Our target was a phage gp6-like head-tail connector protein, or possibly one domain of it. The site was largely helical, with a patch of leucines and methionines and several charged residues around it.

The target sequence: MLTLADVKLQRRIDEDDTTEDALLQRFIDAAYRHAEAHTQTAIRPRSKTVVIDGFPPVDRAIDLPWYPVQSIDALEFITPSGDSHPLDETALRLDTRDDPHRLYPRWGDRWPATIAEPESVTITATVGYEKTPEDIELALLLLIGHWYENRESVVIGTITAEVPMGVEMLLFDYCRHAVG

The starting design, a 68-residue minibinder: MSRRKREDKYYLRMLKKFAELVSEQARKDLKEIMKEKDPEKADKELENLIEKLERYRKVFKRKIKKFN

This is the structural model for those sequences.
């Protein structure tokens, strides 16, 4: 994740000078929001939970609602008898080759039976990138640099979602393209 | 013009705009370095600028590979 220290180095601000830390942190947060909005992806790592109405048939994939998915941290399902039961990491296979990322049962297995009711499966995942990709990091630094250089005229609540074309180039390969 | 050729043209414009952003940032950094009165600090700031420019150059090199 991009840090205050990274931003200070890029902006030639002494590490010991903390007078603008709150402002710089707001710019970091805004830069991630703009990049995430532009790419339509999670970039900053965070935990996400979704509840679905059961497993797909047999061994068919669950299309995950987030991109990218780093890991599946927990999967709980309600058995036909009404008990909550986990599937551990070894029972799952995360396929990250395509958008969306997909979740399968272990090779040769099928999804277990669930109670015949909605909301029978709960999935908790870590989404975003473990390390911000270099192209994205540089995009964030360019955005922050632009806002910092014009900070007297910038109102944080009015920073637009539009990304300059030069910054767009850095984000290009990380965009989800199939939004129709 | 085909869809692929329009996308390549847009991509080239993005590369040009990226180069313009890097140039503008370098110009501003040099302006501030020229104001620095401590020569050791000015030298360190120049070194930091060179390292920053190398990161941008590596990105640019990766992005132009799309056309090879």

Every structure and every verdict on binding here came from computation, and none from experiment.

At the start, the binder's first helix laid Tyr10, Tyr11, Met14, Leu15 and Phe18 along the target's stretch from Met165 to Phe172. Its second helix reached the target's Gln10, Leu138 and Leu142, and paired basic side chains with the target's Glu134, Asp135, Glu137 and Asp173.

We begin with p.Leu21Glu, which was expected to help greatly and became the current lead. The binder's leucine had only rested against the target's Gly166. Glutamate hydrogen-bonded to that glycine's backbone and to His146, while packing against His146 and Leu142. Nearby, binder Gln25 gained a hydrogen bond to the target's Leu142 backbone, although binder Lys52 and Tyr56 lost theirs to target Gln10. The likely lesson is that this spot offered polar partners a leucine could not use.

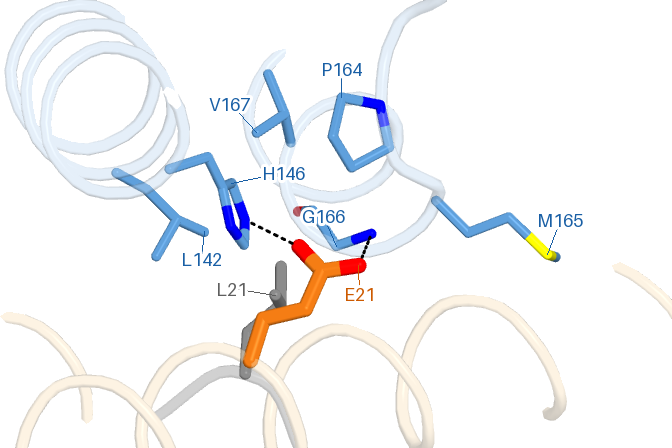
The p.Leu21Glu substitution near the target's Leu142, His146 and Gly166, with the old side chain gray, the new one orange and target residues blue. Dashes in these pictures mark polar contacts in a single prediction; a bond that most other predictions lack is treated as absent in the text.

In round two, p.Tyr10Lys + p.Gln25Phe + p.Lys41Arg was expected to hurt. Lysine replaced the tyrosine's packing and hydrogen bond with a salt bridge to target Glu168. Phenylalanine, whose side chain cannot hydrogen-bond, left the target's Leu142 and Gly145 for Gln10. Arginine preserved the bridge to target Asp14, so the other two changes were the likelier culprits.

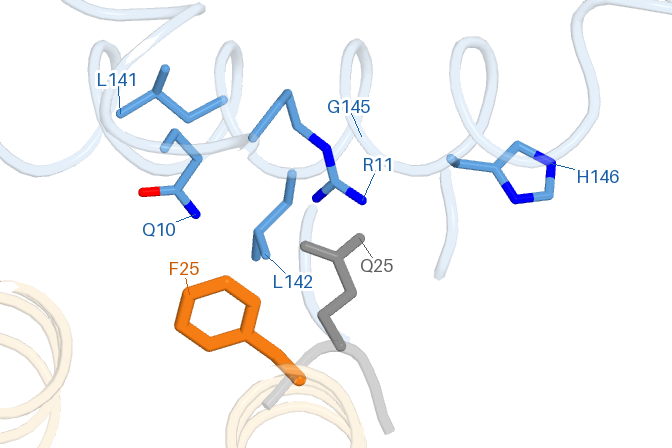
The p.Gln25Phe substitution with the target's Gln10, Leu142 and Gly145.

Round three brought p.Leu15Ile + p.Lys28Asn + p.Glu32Phe, expected to hurt badly. In the current lead, these binder positions had met the target's Met169, Glu149 (only faintly) and Arg12, respectively. The variant could not be placed on the target with confidence, leaving no new contacts to interpret.

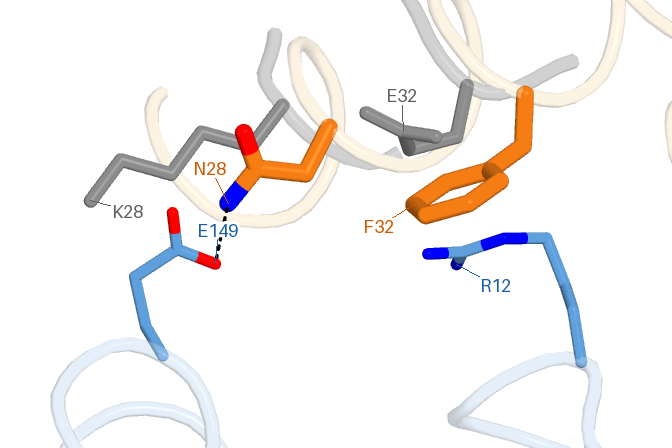
The p.Lys28Asn + p.Glu32Phe substitutions with the target's Arg12 and Glu149.

Next, p.Met14Leu + p.Asn48Tyr was also expected to hurt a great deal. Leucine kept the methionine's target partners, Met165, Glu168, Met169 and Phe172, and tyrosine packed against target Leu9, which asparagine had only grazed. Binder Tyr10 lost its contact with target Met165, and binder Glu21 with Leu142. A branched leucine may have fitted less comfortably than flexible methionine, but the contacts did not explain so large a drop.

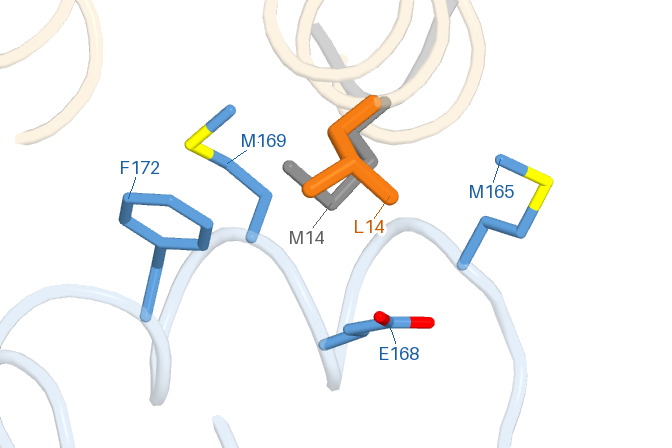
The p.Met14Leu substitution among the target's Met165, Glu168, Met169 and Phe172.

For round five, p.Tyr11Leu + p.Gln25Met + p.Lys66Arg was expected to hurt. Each position gave something up. The binder's residue 11 let go of target Met169 and Phe172, residue 25 exchanged its backbone hydrogen bond and packing for a brush with target Gln10, and residue 66 lost its salt bridge to target Asp173. The blame could not be divided among them.

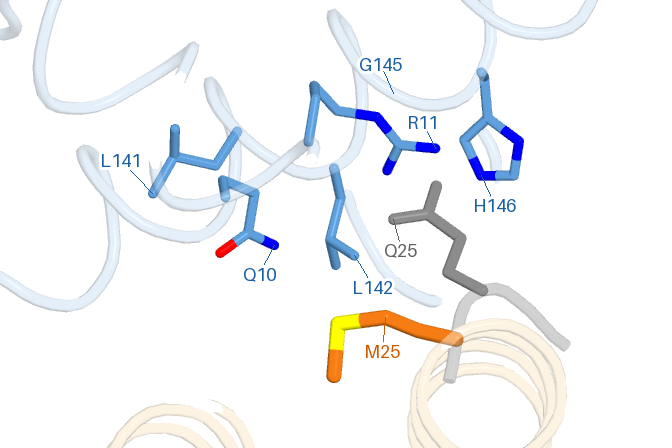
The p.Gln25Met substitution with the target's Gln10, Leu142 and Gly145.

With p.Tyr10His + p.Phe18Ser + p.Arg55Leu, round six was expected to hurt severely. Histidine made no lasting contact where tyrosine had held target Met165 and Glu168, and the small serine no longer reached target Met169. Leucine still lay against the target's Glu134, Glu137 and Leu138, but could not form the arginine's salt bridges. Losing both hydrophobic cover and charge pairing probably added up.

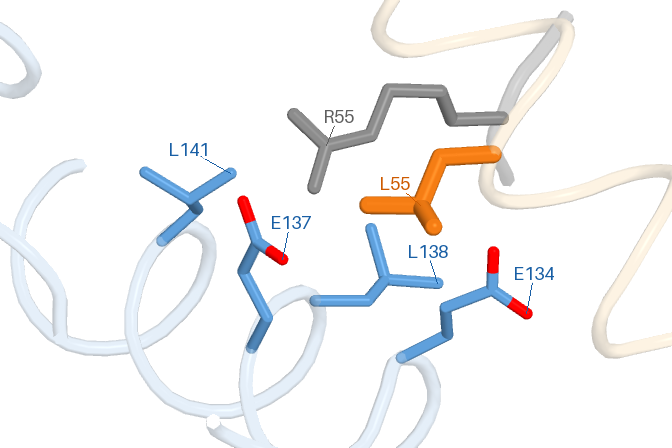
The p.Arg55Leu substitution with the target's Glu134, Glu137 and Leu138.

Round seven paired p.Tyr11Leu + p.Asn48Tyr, and this was expected to hurt heavily. The new tyrosine packed on the target's Leu9 and Gln10, but the leucine again failed to hold Met169 or Phe172, and binder Tyr10 stopped packing on target Glu168. Added contact on the second helix apparently did not offset a loosened first helix.

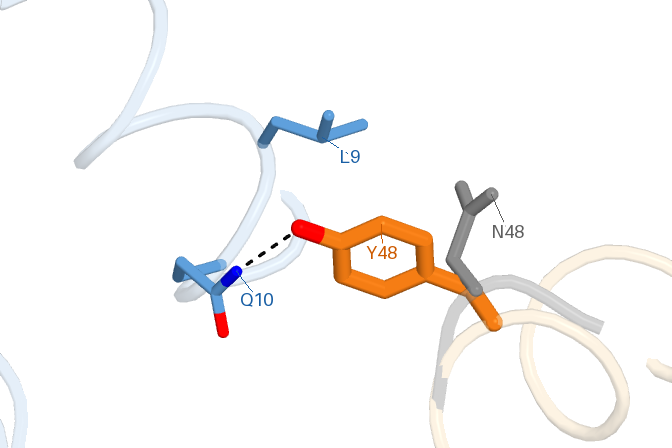
The p.Asn48Tyr substitution beside the target's Leu9 and Gln10.

In round eight, p.Phe18Leu + p.Lys44Arg was expected to help, and both substitutions entered the current lead. Leucine touched the same target residues as phenylalanine, Gly166, Met169 and Leu170, while neither residue at position 44 held the target steadily. Elsewhere, binder Lys28 gained a salt bridge to target Glu149, and binder Asp29 to target Arg12. Perhaps the smaller leucine let the helix settle closer, though neither change was tried alone.

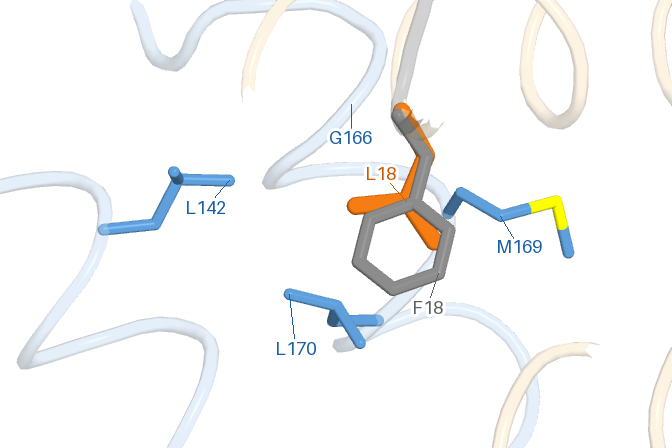
The p.Phe18Leu substitution with the target's Gly166, Met169 and Leu170.

Then came p.Tyr10Trp + p.Leu15Ala, expected to hurt considerably. Tryptophan moved to the target's Phe172, abandoning the tyrosine's packing on Met165 and hydrogen bond to Glu168. Alanine still touched target Met169, with much less side chain to offer. The binder's Arg13 and Met14 also lost packing, suggesting that this end of the helix had been disturbed.

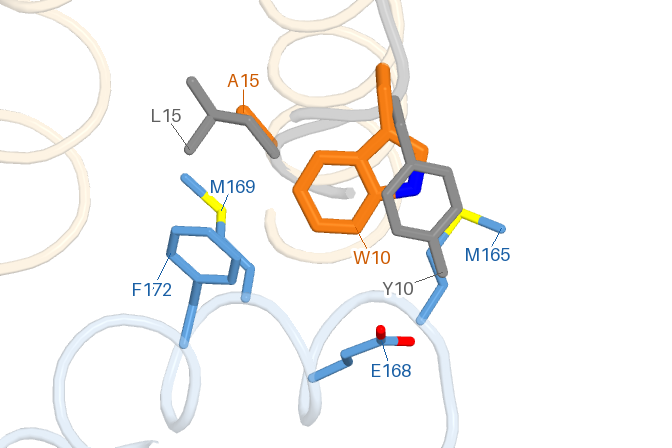
The p.Tyr10Trp + p.Leu15Ala substitutions with the target's Met165, Glu168, Met169 and Phe172.

Round ten, p.Arg13Lys + p.Asp29Gln + p.Glu32Asp, was expected to hurt. Lysine kept the contact with target Met165, and the new aspartate packed against target Arg12. Neutral glutamine, however, lost the salt bridges that binder Asp29 had made to the target's Arg11 and Arg12. Removing an acid beside those arginines was a plausible cost, as was binder Gln25's lost backbone hydrogen bond.

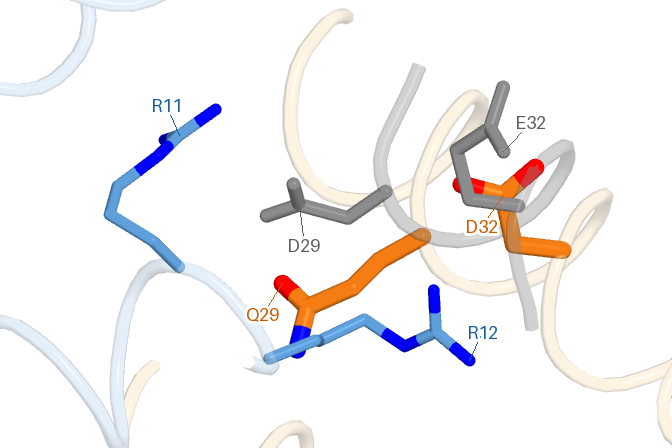
The p.Asp29Gln + p.Glu32Asp substitutions facing the target's Arg11 and Arg12.

On its own in round eleven, p.Tyr11Leu was expected to hurt. Leucine retained target Phe172 this time but lost Met169, and farther along the helix, binder Glu21 and Gln25 lost contacts with target Leu142. This isolated a cost at position 11, where the longer tyrosine seemed better able to span both partners.

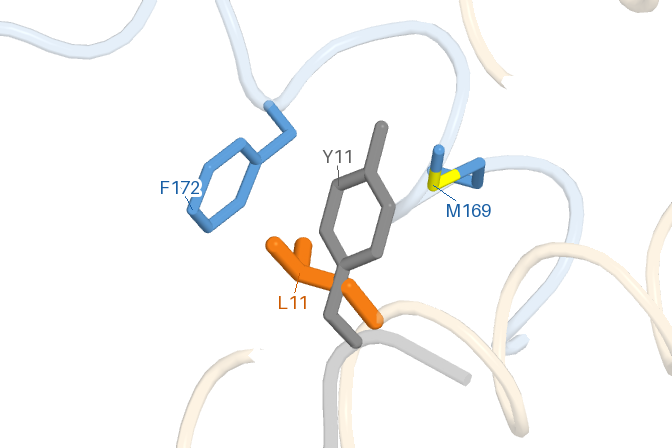
The p.Tyr11Leu substitution with the target's Met169 and Phe172.

In round twelve, p.Lys17Met + p.Tyr56Met was expected to hurt sharply. The binder's Lys17 had lain against target Met165, while its Tyr56 had packed on target Leu138 and Leu170 and hydrogen-bonded to the Leu138 backbone. Methionine has no hydroxyl for such a bond, but with no reliable model of the complex, the cause remained open.

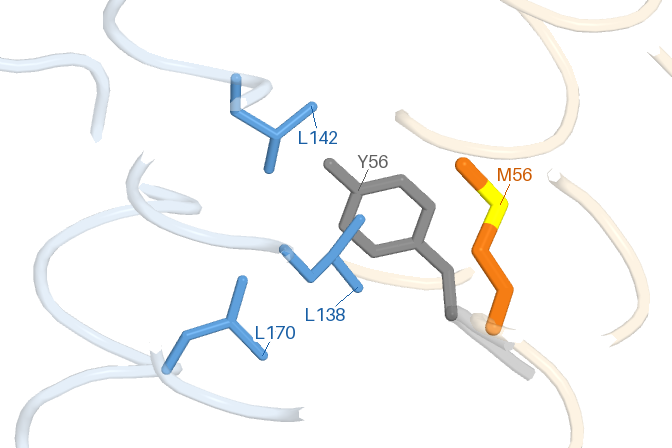
The p.Tyr56Met substitution with the target's Leu138, Leu142 and Leu170.

Round thirteen tested p.Leu15Ile + p.Glu32Phe, which was expected to hurt greatly. Isoleucine stayed on target Met169, and phenylalanine packed against target Arg12, which glutamate had scarcely reached. Yet binder Tyr10, Leu18 and Glu21 all lost packing. Isoleucine branches close to the backbone and may have shifted the helix, while phenylalanine removed a negative charge near an arginine. Either could have mattered.

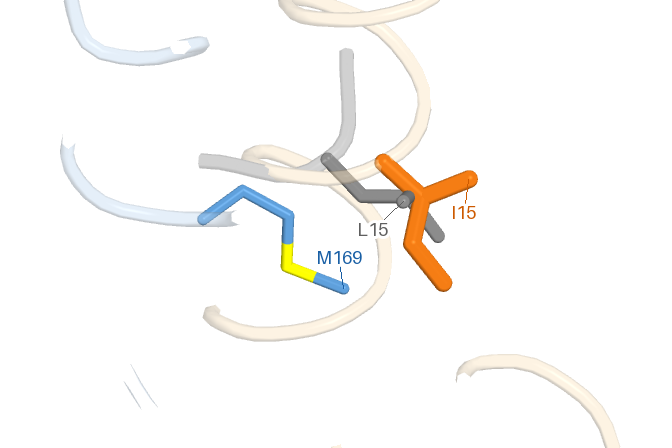
The p.Leu15Ile substitution beside the target's Met169.

Round fourteen's p.Lys66Arg was expected to make no real difference, and the current lead stood. Both side chains only skimmed target Phe172, so exchanging one long, basic residue for another changed little.

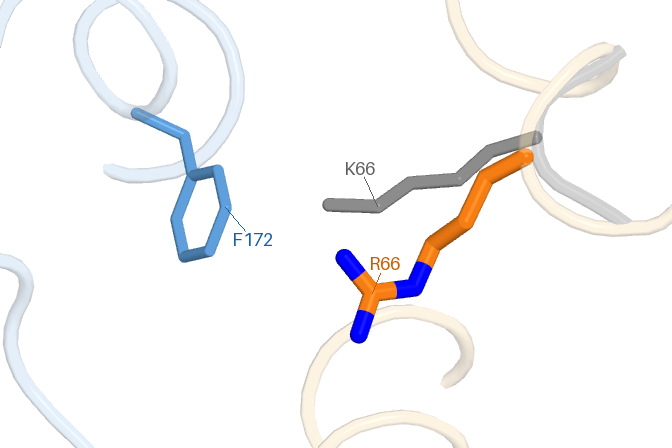
The p.Lys66Arg substitution near the target's Phe172.

Alone in round fifteen, p.Asn48Tyr was expected neither to help nor to hurt, and was not kept. Asparagine already packed on target Leu9, and tyrosine added Gln10 to no evident benefit. This cast suspicion on its companions in rounds four and seven, although those were built on an earlier lead.

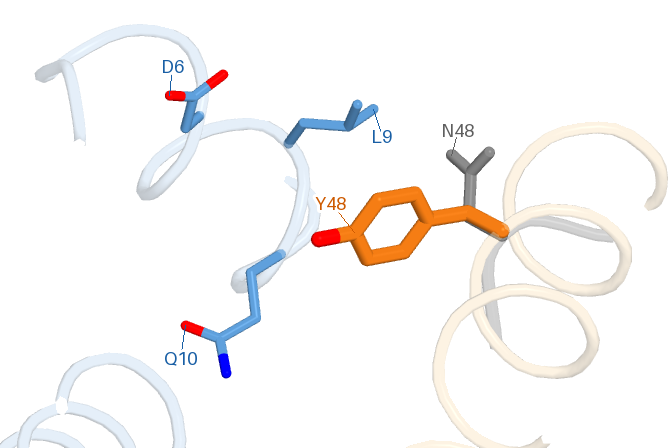
The p.Asn48Tyr substitution with the target's Asp6, Leu9 and Gln10.

In round sixteen, p.Asn48Tyr + p.Lys52Leu + p.Lys65Glu was expected to help, and all three passed into the current lead. Tyrosine again lay on target Leu9 and Gln10. The binder's Lys52 had sat near the target's Arg11, positive beside positive; leucine removed that pairing and lightly touched target Gln10, Leu138 and Leu141. Position 65 had no stable contact before or after. Relieved repulsion was an attractive explanation, but the leucine was never isolated.

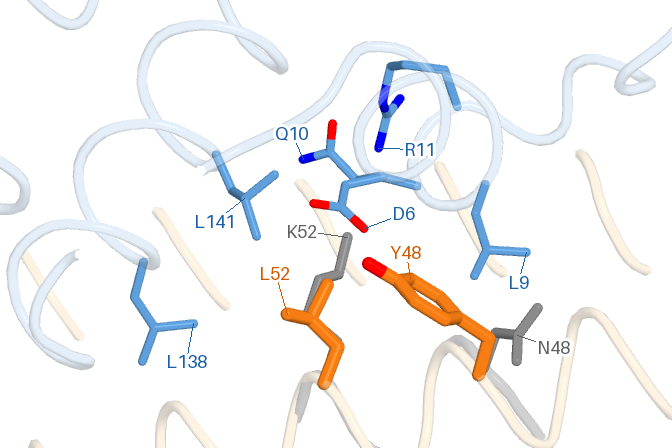
The p.Asn48Tyr + p.Lys52Leu substitutions with the target's Leu9, Gln10, Arg11, Leu138 and Leu141.

Round seventeen, p.Tyr11Phe + p.Asp29Glu + p.Val59Asp, was expected to hurt. Phenylalanine kept target Met169 but lost Phe172, while glutamate preserved the bridges to target Arg11 and Arg12. At position 59, aspartate gave up the valine's packing on target Asp135, Leu138 and Leu170 and put a negative charge next to Asp135. Binder Lys63 also lost its bridge to target Asp173. The new repulsion seemed the most natural suspect.

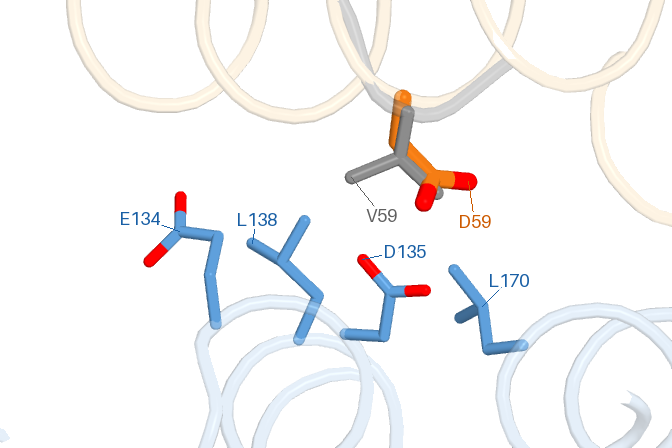
The p.Val59Asp substitution with the target's Asp135, Leu138 and Leu170.

The best design overall was therefore that of round sixteen, carrying p.Phe18Leu + p.Leu21Glu + p.Lys44Arg + p.Asn48Tyr + p.Lys52Leu + p.Lys65Glu. It was predicted to bind far better than the starting design, with a confidently modelled interface.

Its sequence: MSRRKREDKYYLRMLKKLAEEVSEQARKDLKEIMKEKDPEKADRELEYLIELLERYRKVFKRKIEKFN

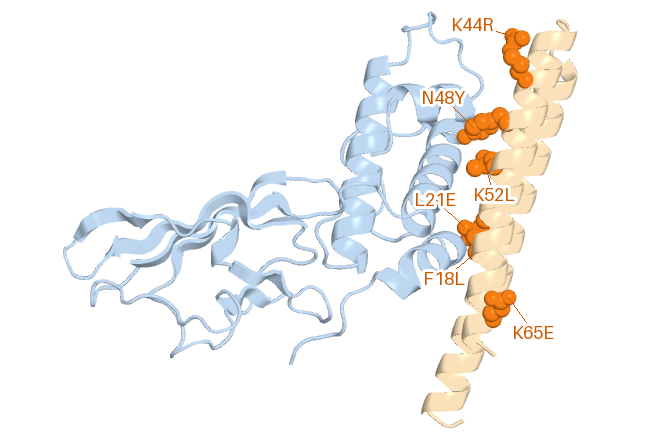
The whole final complex, with the target pale blue, the binder pale orange and side chains that differ from the start as orange spheres.

So what does this target want? The predictions favored a hydrophobic face over its Met165, Met169, Leu170 and Phe172, supplied by the binder's Tyr10, Tyr11, Met14, Leu15 and Leu18. Beside that face, they favored side chains that hydrogen-bond to the target's backbone: binder Glu21, Gln25 and Tyr56. Around the edges, they favored complementary charge, with an acid at binder position 29 facing the target's Arg11 and Arg12, and binder Arg55, Arg62 and Lys63 facing its acidic residues. Binder positions 52 and 59, near the target's leucines, appeared best left uncharged and hydrophobic.

The predictions disfavored shortening binder Tyr11 to leucine, as well as designs that disturbed binder Tyr10 or Leu15, removed the hydrogen-bonding group at position 25, or placed like charges together. The preferences for binder Glu21 and Tyr11 rested on single substitutions; the rest were inferred from combined changes and modelled contacts.